# Mutants of a minibinder against a DUF59 domain-containing protein

The target is a DUF59 domain-containing protein from Nitrososphaerota.

Target sequence: MDKEKVLDQIWENLSYVIDPEVGVSILDLNLVQKLELSDDGTVNIEVRMTTPACPAMLAYQLANDVVEALKKVPEVKKINFKLLDHYMADQINEAIKESLEEKPA

Starting binder sequence: SARARGFMFVVKIQFELRKIDMGESEEEVMREVRRMVAEFVEREPDEALDNAEEYLRMEGLEEVVEIVREERARRRRRQ

Co-folded model of the target and the binder:
């Protein structure tokens, strides 16, 4: 694959993901702490929260929006997602992992 | 997992409750919440129900915790 082109598409799709508390793109807030694309199509992404105590519903919504943005890129075959800095991060990360096992990229 | 199912139930409850803030009838929303709880309690093992109660408390949703406990008591009586 052309990794540079695929990474450009990934970043473009992520630019449309909005932090529901602030109403601004997660890229403008620098919330993406890690983004790696492997040759086999595996993406490792880590995202932090600006508001660690926000309702679990909103944090889950953000996590899900990130994953769905990545799924729209055909070259992405597997997604490893980690939410940082939320009081229910463990529960959110487990739920996202199980969702991806049921409906992979 | 029972943890993920319990957590996702809480997320779904929170989405439903948000409808009150968006102007929908509290009576209609709470009727749907009670239906959602009854279905969840009927379908899920005690482990998922325990997790859901814990997570509902963490979210400050004590009224919903009581609904879950009422439905769990009803399930036990049917045994």
């Amino acid at each position: 694959m052309d990794k540079e082109k695929v990474l450009d598409q990934i970043w473009e799709n992520l630019s449309y993901v909005i932090d529901p508390e602030v109403g601004v793109s997660i890229l403008d807030l620098n919330l993406v702490q890690k983004l790696e694309l492997s040759d086999d199509g595996t993406v490792n992404i880590e995202v932090r929260m600006t508001t660690p105590a926000c309702p679990a519903m909103l944090a889950y919504q953000l996590a899900n929006d990130v994953v769905e943005a990545l799924k729209k890129v055909p070259e992405v075959k597997k997604i490893n997602f980690k939410l940082l800095d939320h009081y229910m991060a463990d529960q959110i990360n487990e739920a996202i992992k199980e969702s991806l096992e049921e409906k992979p990229a | 997992s029972a943890r993920a199912r319990g957590f996702m139930f809480v997320v779904k409850i929170q989405f439903e409750l948000r409808k009150i803030d968006m102007g929908e009838s509290e009576e209609e929303v709470m009727r749907e919440v009670r239906r959602m709880v009854a279905e969840f309690v009927e379908r899920e093992p005690d482990e998922a129900l325990d997790n859901a109660e814990e997570y509902l408390r963490m979210e400050g949703l004590e009224e919903v915790v009581e609904i879950v406990r009422e439905e769990r008591a009803r399930r036990r009586r049917r045994q």

All structures and binding effects described here come from computed models of the complex, and none is measured.

## Both ends of the first helix and the third helix

The first mutant is F15W/E59I. In the starting baseline, binder Phe15 on helix 1 rests against target Met57. Binder Glu59 on helix 3 lies against target Ala56 and hydrogen bonds to its backbone and to target Tyr87. Predicted affinity decreases sharply, and no reliable binding mode emerges. Isoleucine cannot make the glutamate's hydrogen bonds and tryptophan may crowd target Met57, so either mutation could be responsible.

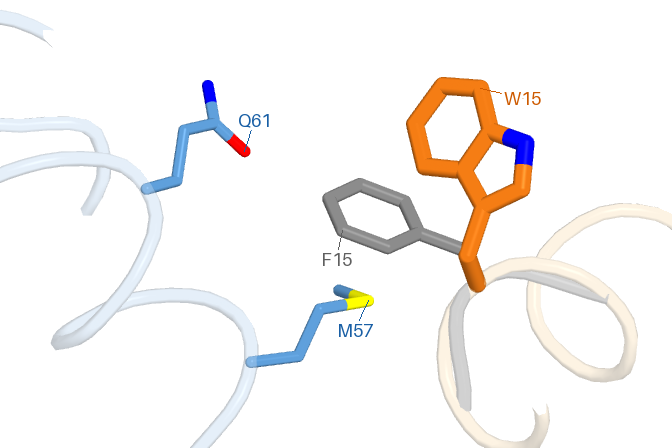
F15W is overlaid on the baseline pose near target Met57 and Gln61, with the old side chain gray, the new one orange and target residues blue. The close-ups each come from a single predicted structure, whose polar contacts are dashed; the discussion ignores those that don't recur across predictions.

In R3N/A4I/R18V/Y55F, the replaced Arg3 forms a salt bridge with target Glu94, and Ala4 touches target Glu98. Binder Arg18 grazes target Met57 and Leu58, while Tyr55 lies against target Met88 and Gln91. The predicted effect is neutral, and the baseline is kept. Asn3 only brushes target Gln91, Ile4 spans target Glu94, Ala95 and Glu98, Val18 makes no lasting contact, and Phe55 keeps the tyrosine's partners. Binder Glu59 also reaches target Pro55, but binder Ser1 loses its hydrogen bonds to target Glu94 and Glu98. Added packing may offset the lost polar contacts.

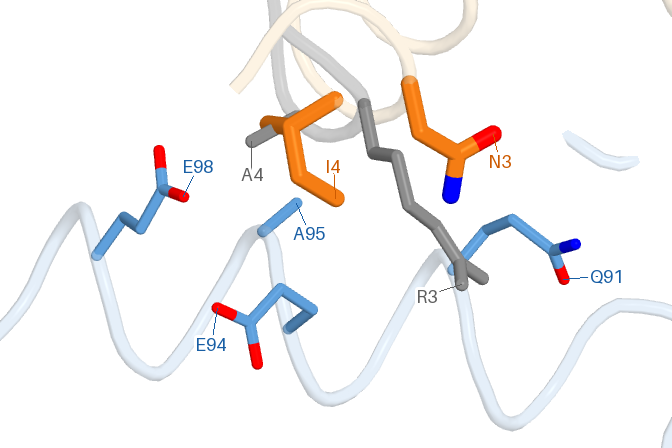
A4I and R3N are shown with target Gln91, Glu94, Ala95 and Glu98.

A4T/L56S changes the alanine beside target Glu98 and a helix 3 leucine with no persistent target contact. This mutant is a better predicted binder and becomes the baseline. Thr4 sits against target Ala95 and Glu98 and hydrogen bonds to the latter. Ser56 stays off the target, and binder Phe7 loses contact with target Tyr60. A small side chain offering both a methyl and a hydroxyl plausibly suits this acidic patch, although an indirect contribution from L56S cannot be excluded.

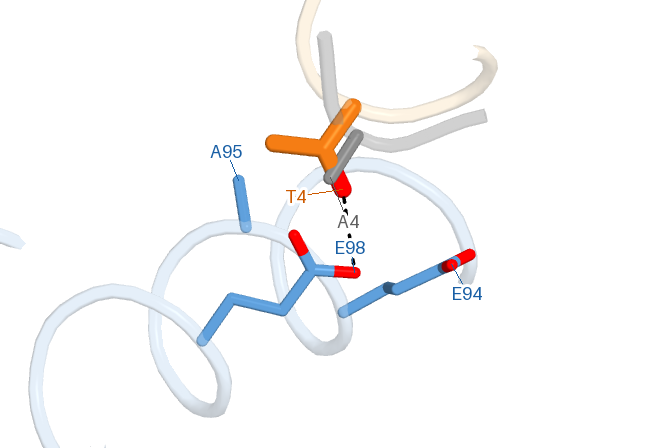
A4T is shown with target Glu94, Ala95 and Glu98.

## Backbone hydrogen bonds and aromatic contacts

Q14N/E59K alters two binder residues that bond to the target's main chain. Gln14 hydrogen bonds to the backbone of target Met57 and leans on that residue, while Glu59 engages target Ala56 and Tyr87. The predicted effect is strongly negative, with no dependable placement of the binder. Asparagine may be too short to reach, and lysine reverses the charge and cannot accept hydrogen bonds as a carboxylate does.

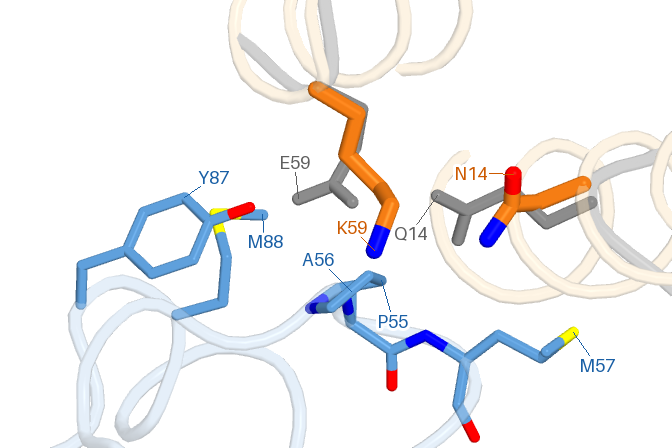
E59K and Q14N are overlaid on the baseline pose near target Ala56, Met57 and Tyr87.

Q14Y/Y55H replaces the glutamine at target Met57 together with the tyrosine covering target Met88 and Gln91. The result is a much poorer predicted binder whose position on the target is uncertain. A rigid tyrosine probably cannot reproduce the geometry of the Gln14 hydrogen bond, and the smaller, more polar histidine may cover target Met88 less well.

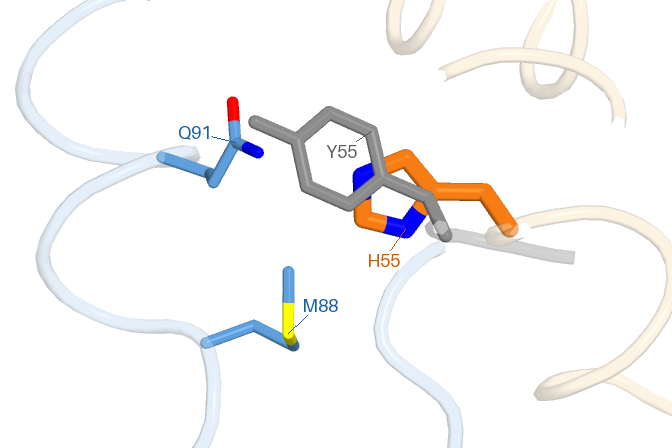
Y55H is shown with target Met88 and Gln91.

F7V/Y55A exchanges two aromatic residues. Binder Phe7 nestles among target Ala56, Met88, Gln91, Ile92 and Ala95, sharing Met88 and Gln91 with binder Tyr55. A large decrease in predicted affinity follows, and the new contacts cannot be assigned. Both replacements are much smaller and likely leave this mostly nonpolar surface poorly filled.

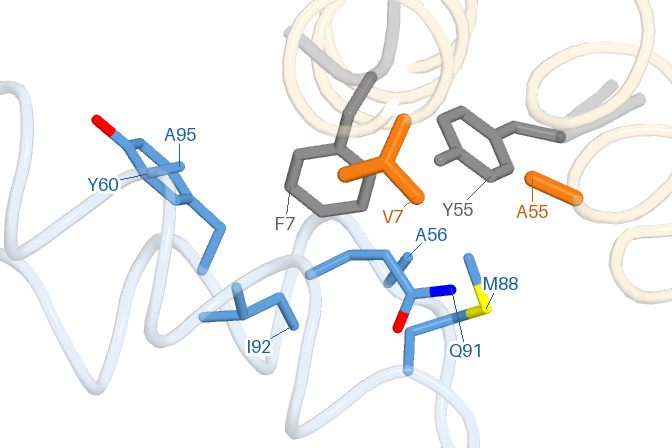
F7V and Y55A are shown with target Ala56, Met88, Gln91, Ile92 and Ala95.

F7M/M8E changes the same phenylalanine and its neighbor Met8, which touches target Tyr60 and Ala95. The predicted effect is severely negative, and the models give no trustworthy complex. Methionine is hydrophobic but lacks the flat, rigid shape of a ring, and Glu8 would bring a charge against a largely nonpolar patch. Either could account for the loss.

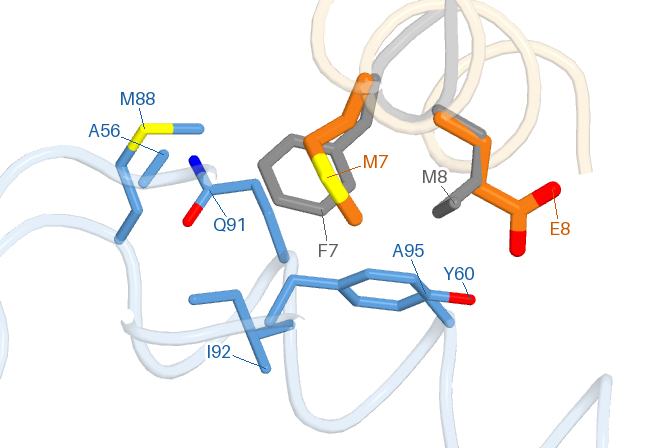
F7M and M8E are shown with target Tyr60, Met88, Ile92 and Ala95.

R3W/Y55K substitutes the arginine paired with target Glu94 and the tyrosine over target Met88 and Gln91. Predicted affinity decreases steeply, leaving the bound arrangement unresolved. Tryptophan cannot form the salt bridge, and lysine is probably a poor cover for a methionine. Since Arg3 was also replaced in the neutral mutant, loss of the salt bridge alone may not explain the result.

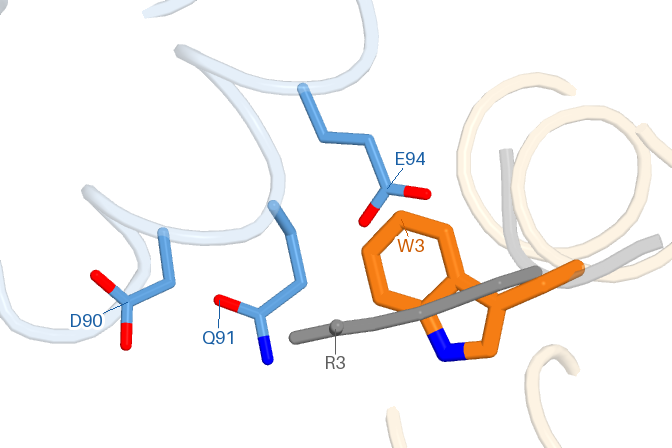
R3W is overlaid on the baseline pose near target Asp90, Gln91 and Glu94.

## Around target Met57

F15R/P45S, made on the A4T/L56S baseline, replaces the phenylalanine on target Met57 and a loop proline with no stable target contact. Predicted affinity increases, and both mutations are carried forward. Arg15 only skims target Met57, Ser45 remains off the interface, and binder Glu59 gains contact with target Met88. These contacts do not clearly explain the gain, but they suggest that a ring at position 15 is dispensable.

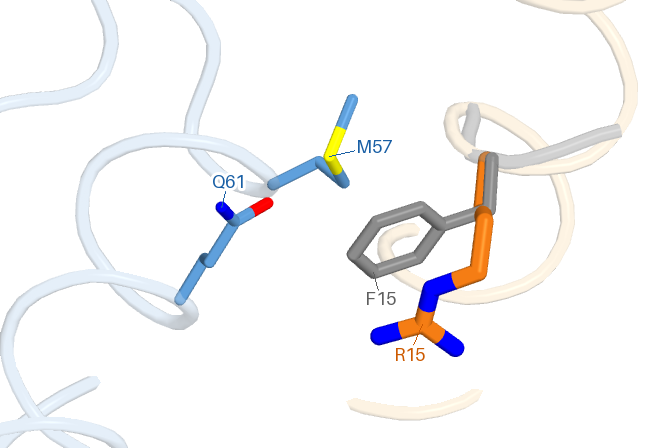
F15R is shown with target Met57 and Gln61.

S1A/Q14N/R18Y/E59R extends across the interface. In the new baseline, Ser1 hydrogen bonds to target Glu94 and Glu98, Gln14 and Arg18 both contact target Met57, and Glu59 meets target Ala56, Tyr87 and Met88. The mutant is a far poorer predicted binder and has no well-defined docking. As with Q14N/E59K, position 14 is shortened and position 59 made positive, so disruption of the bonds to the target backbone is a plausible shared cause.

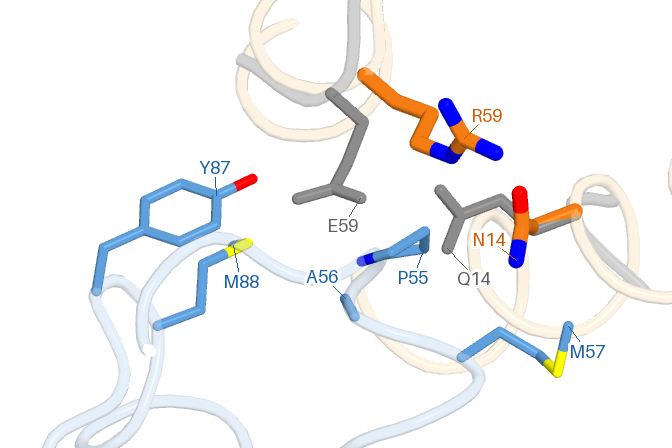
E59R and Q14N are overlaid on the baseline pose near target Ala56, Met57, Tyr87 and Met88.

In V11I/R18K/Y55M/M58I, the original Val11 touches target Met57 and Tyr60, and Arg18 touches target Met57. On helix 3, Tyr55 covers target Met88 and Gln91, and Met58 lies on target Tyr87 and Met88. The predicted effect is negative, and the mutations are not kept. Ile11 adds target Ala56, but Lys18 disengages, Met55 retains only target Met88, and Ile58 only target Tyr87.

Elsewhere, binder Phe7 and Glu59 stop packing against target Ala56, and Glu59 also leaves target Met88. New contacts from binder Arg3 and Asn51 to target Gln91, and from binder Arg15 to target Met57, apparently do not compensate. The larger Ile11 may displace its neighbors, or the thinner packing along helix 3 may matter more.

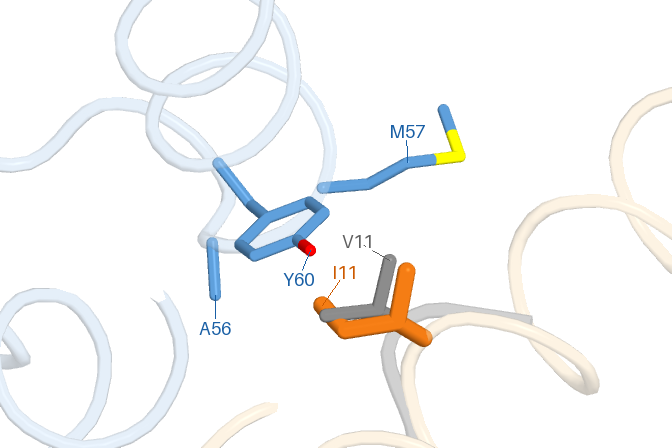
V11I is shown with target Ala56, Met57 and Tyr60.

## The surface around target Met88 and Ile92

S1E/F7N/M8L/Q14L changes the serine bonded to target Glu94 and Glu98, the ring beside target Ile92, the methionine on target Tyr60 and Ala95, and the glutamine bonded to target Met57. Predicted affinity decreases greatly, and no credible interface is modelled. Glu1 may be repelled by the target glutamates, Asn7 is small and polar for its surroundings, and the Leu14 side chain cannot hydrogen bond. The effect of the milder M8L cannot be separated from these.

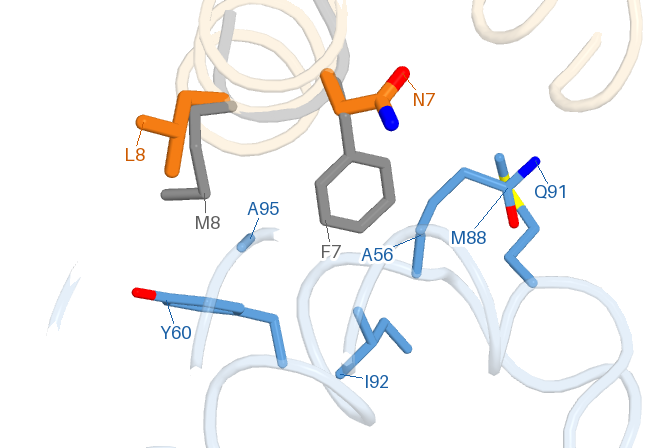
F7N and M8L are overlaid on the baseline pose near target Tyr60, Met88, Ile92 and Ala95.

F7Y/M58F adds a hydroxyl to the ring among target Ala56, Met88 and Ile92, and replaces the methionine on target Tyr87 and Met88. This is a much poorer predicted binder, without a reliable bound orientation. The site may offer neither room nor a partner for the hydroxyl, or Phe58 may fit badly where a flexible chain lay.

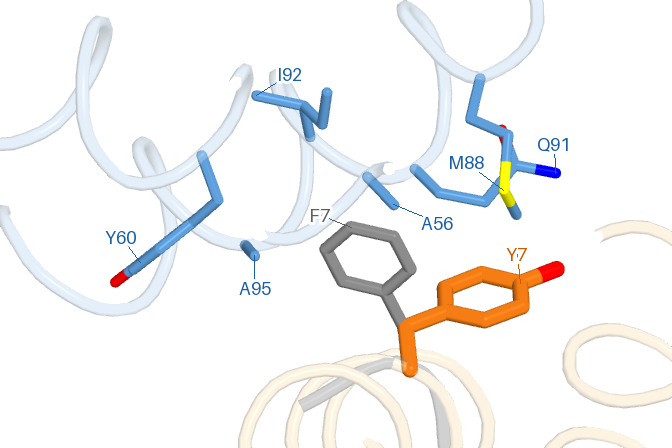
F7Y is overlaid on the baseline pose near target Ala56, Met88, Gln91 and Ile92.

F7V/R18K/M58H/E59K alters three binder residues that converge on target Met88, along with the arginine on target Met57. The predicted effect is heavily negative, and the binder's placement is too uncertain to read contacts. F7V and E59K each appeared in an earlier mutant with a similar outcome, consistent with a combined loss of central packing and hydrogen bonds.

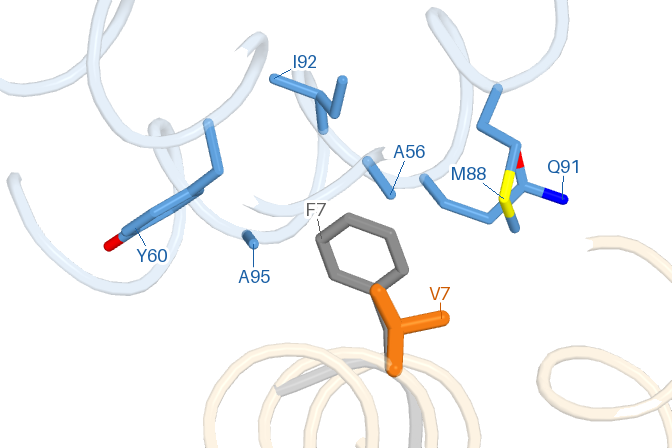
F7V is overlaid on the baseline pose near target Ala56, Met88, Ile92 and Ala95.

## Target Tyr87 and the interface rim

Y55F/E59D removes the hydroxyl from the ring on target Met88 and Gln91, and shortens the glutamate that bonds to target Ala56 and Tyr87 and touches Met88. Predicted affinity decreases markedly. Phe55 keeps both partners, whereas Asp59 retains only the hydrogen bond to target Tyr87. Because Y55F was also present in the neutral mutant, E59D is the likelier cause of this large loss. Aspartate has the same charge but appears too short to reach the backbone of target Ala56.

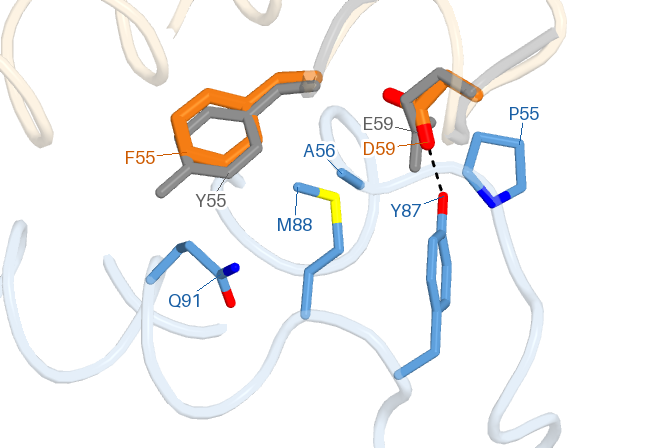
E59D and Y55F are shown with target Ala56, Tyr87, Met88 and Gln91.

In K12E/R18S/V37A/R75K, only Arg18 has a consistent partner, target Met57. Binder Lys12, Val37 and Arg75 lie on helices 1, 2 and 4, respectively. The predicted effect is positive, and this mutant becomes the baseline. Ser18 makes only glancing contact with target Met57, and the other new residues remain off the target. The contacts do not explain the improvement, and no single mutation can be credited.

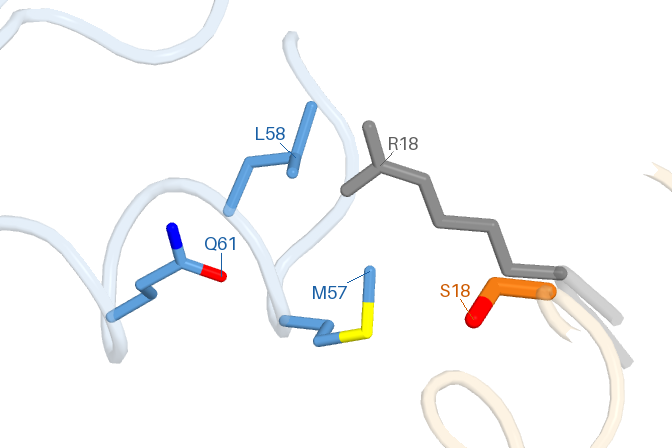
R18S is shown with target Met57, Leu58 and Gln61.

## The whole interface

The best design carries A4T/K12E/F15R/R18S/V37A/P45S/L56S/R75K. It is a far better predicted binder than the starting design, and its interface is modelled with confidence.

Final binder sequence: SARTRGFMFVVEIQRELSKIDMGESEEEVMREVRRMAAEFVERESDEALDNAEEYSRMEGLEEVVEIVREERARKRRRQ

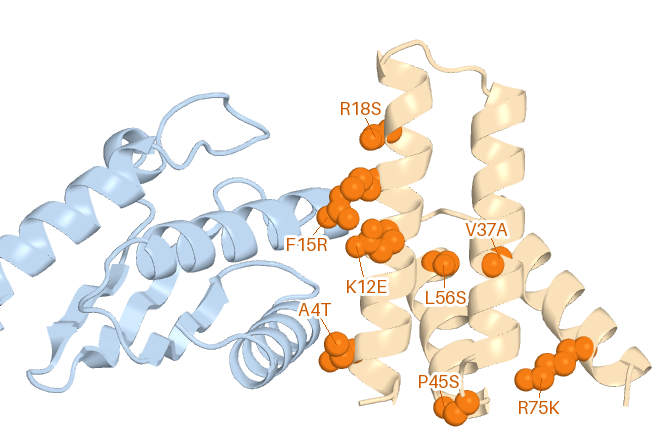
The final complex is shown with the target pale blue, the binder pale orange and side chains that differ from the start as orange spheres.

The predictions favor a hydrophobic center flanked by well-placed hydrogen bonds, although every mutant combines mutations and individual preferences are therefore inferred. Binder Phe7 sits among target Ala56, Met88, Gln91, Ile92 and Ala95. Nonpolar Met8 and Val11 cover target Tyr60, a tyrosine or perhaps phenylalanine at position 55 covers target Met88 and Gln91, and flexible Met58 meets target Tyr87.

Binder Gln14 and Glu59 supply polar groups with enough reach to bond to the backbone of target Met57 and Ala56, respectively, and Glu59 also bonds to target Tyr87. Target Glu94 and Glu98 are suited by hydrogen bond donors and positive charge, provided by binder Ser1, Arg3 and Thr4. Binder positions 15 and 18 tolerate polar residues that make little contact. The predictions disfavor mutants that replace Phe7, put a charge at position 8, give up the six-membered ring at position 55, or change the length or chemistry of Gln14 or Glu59.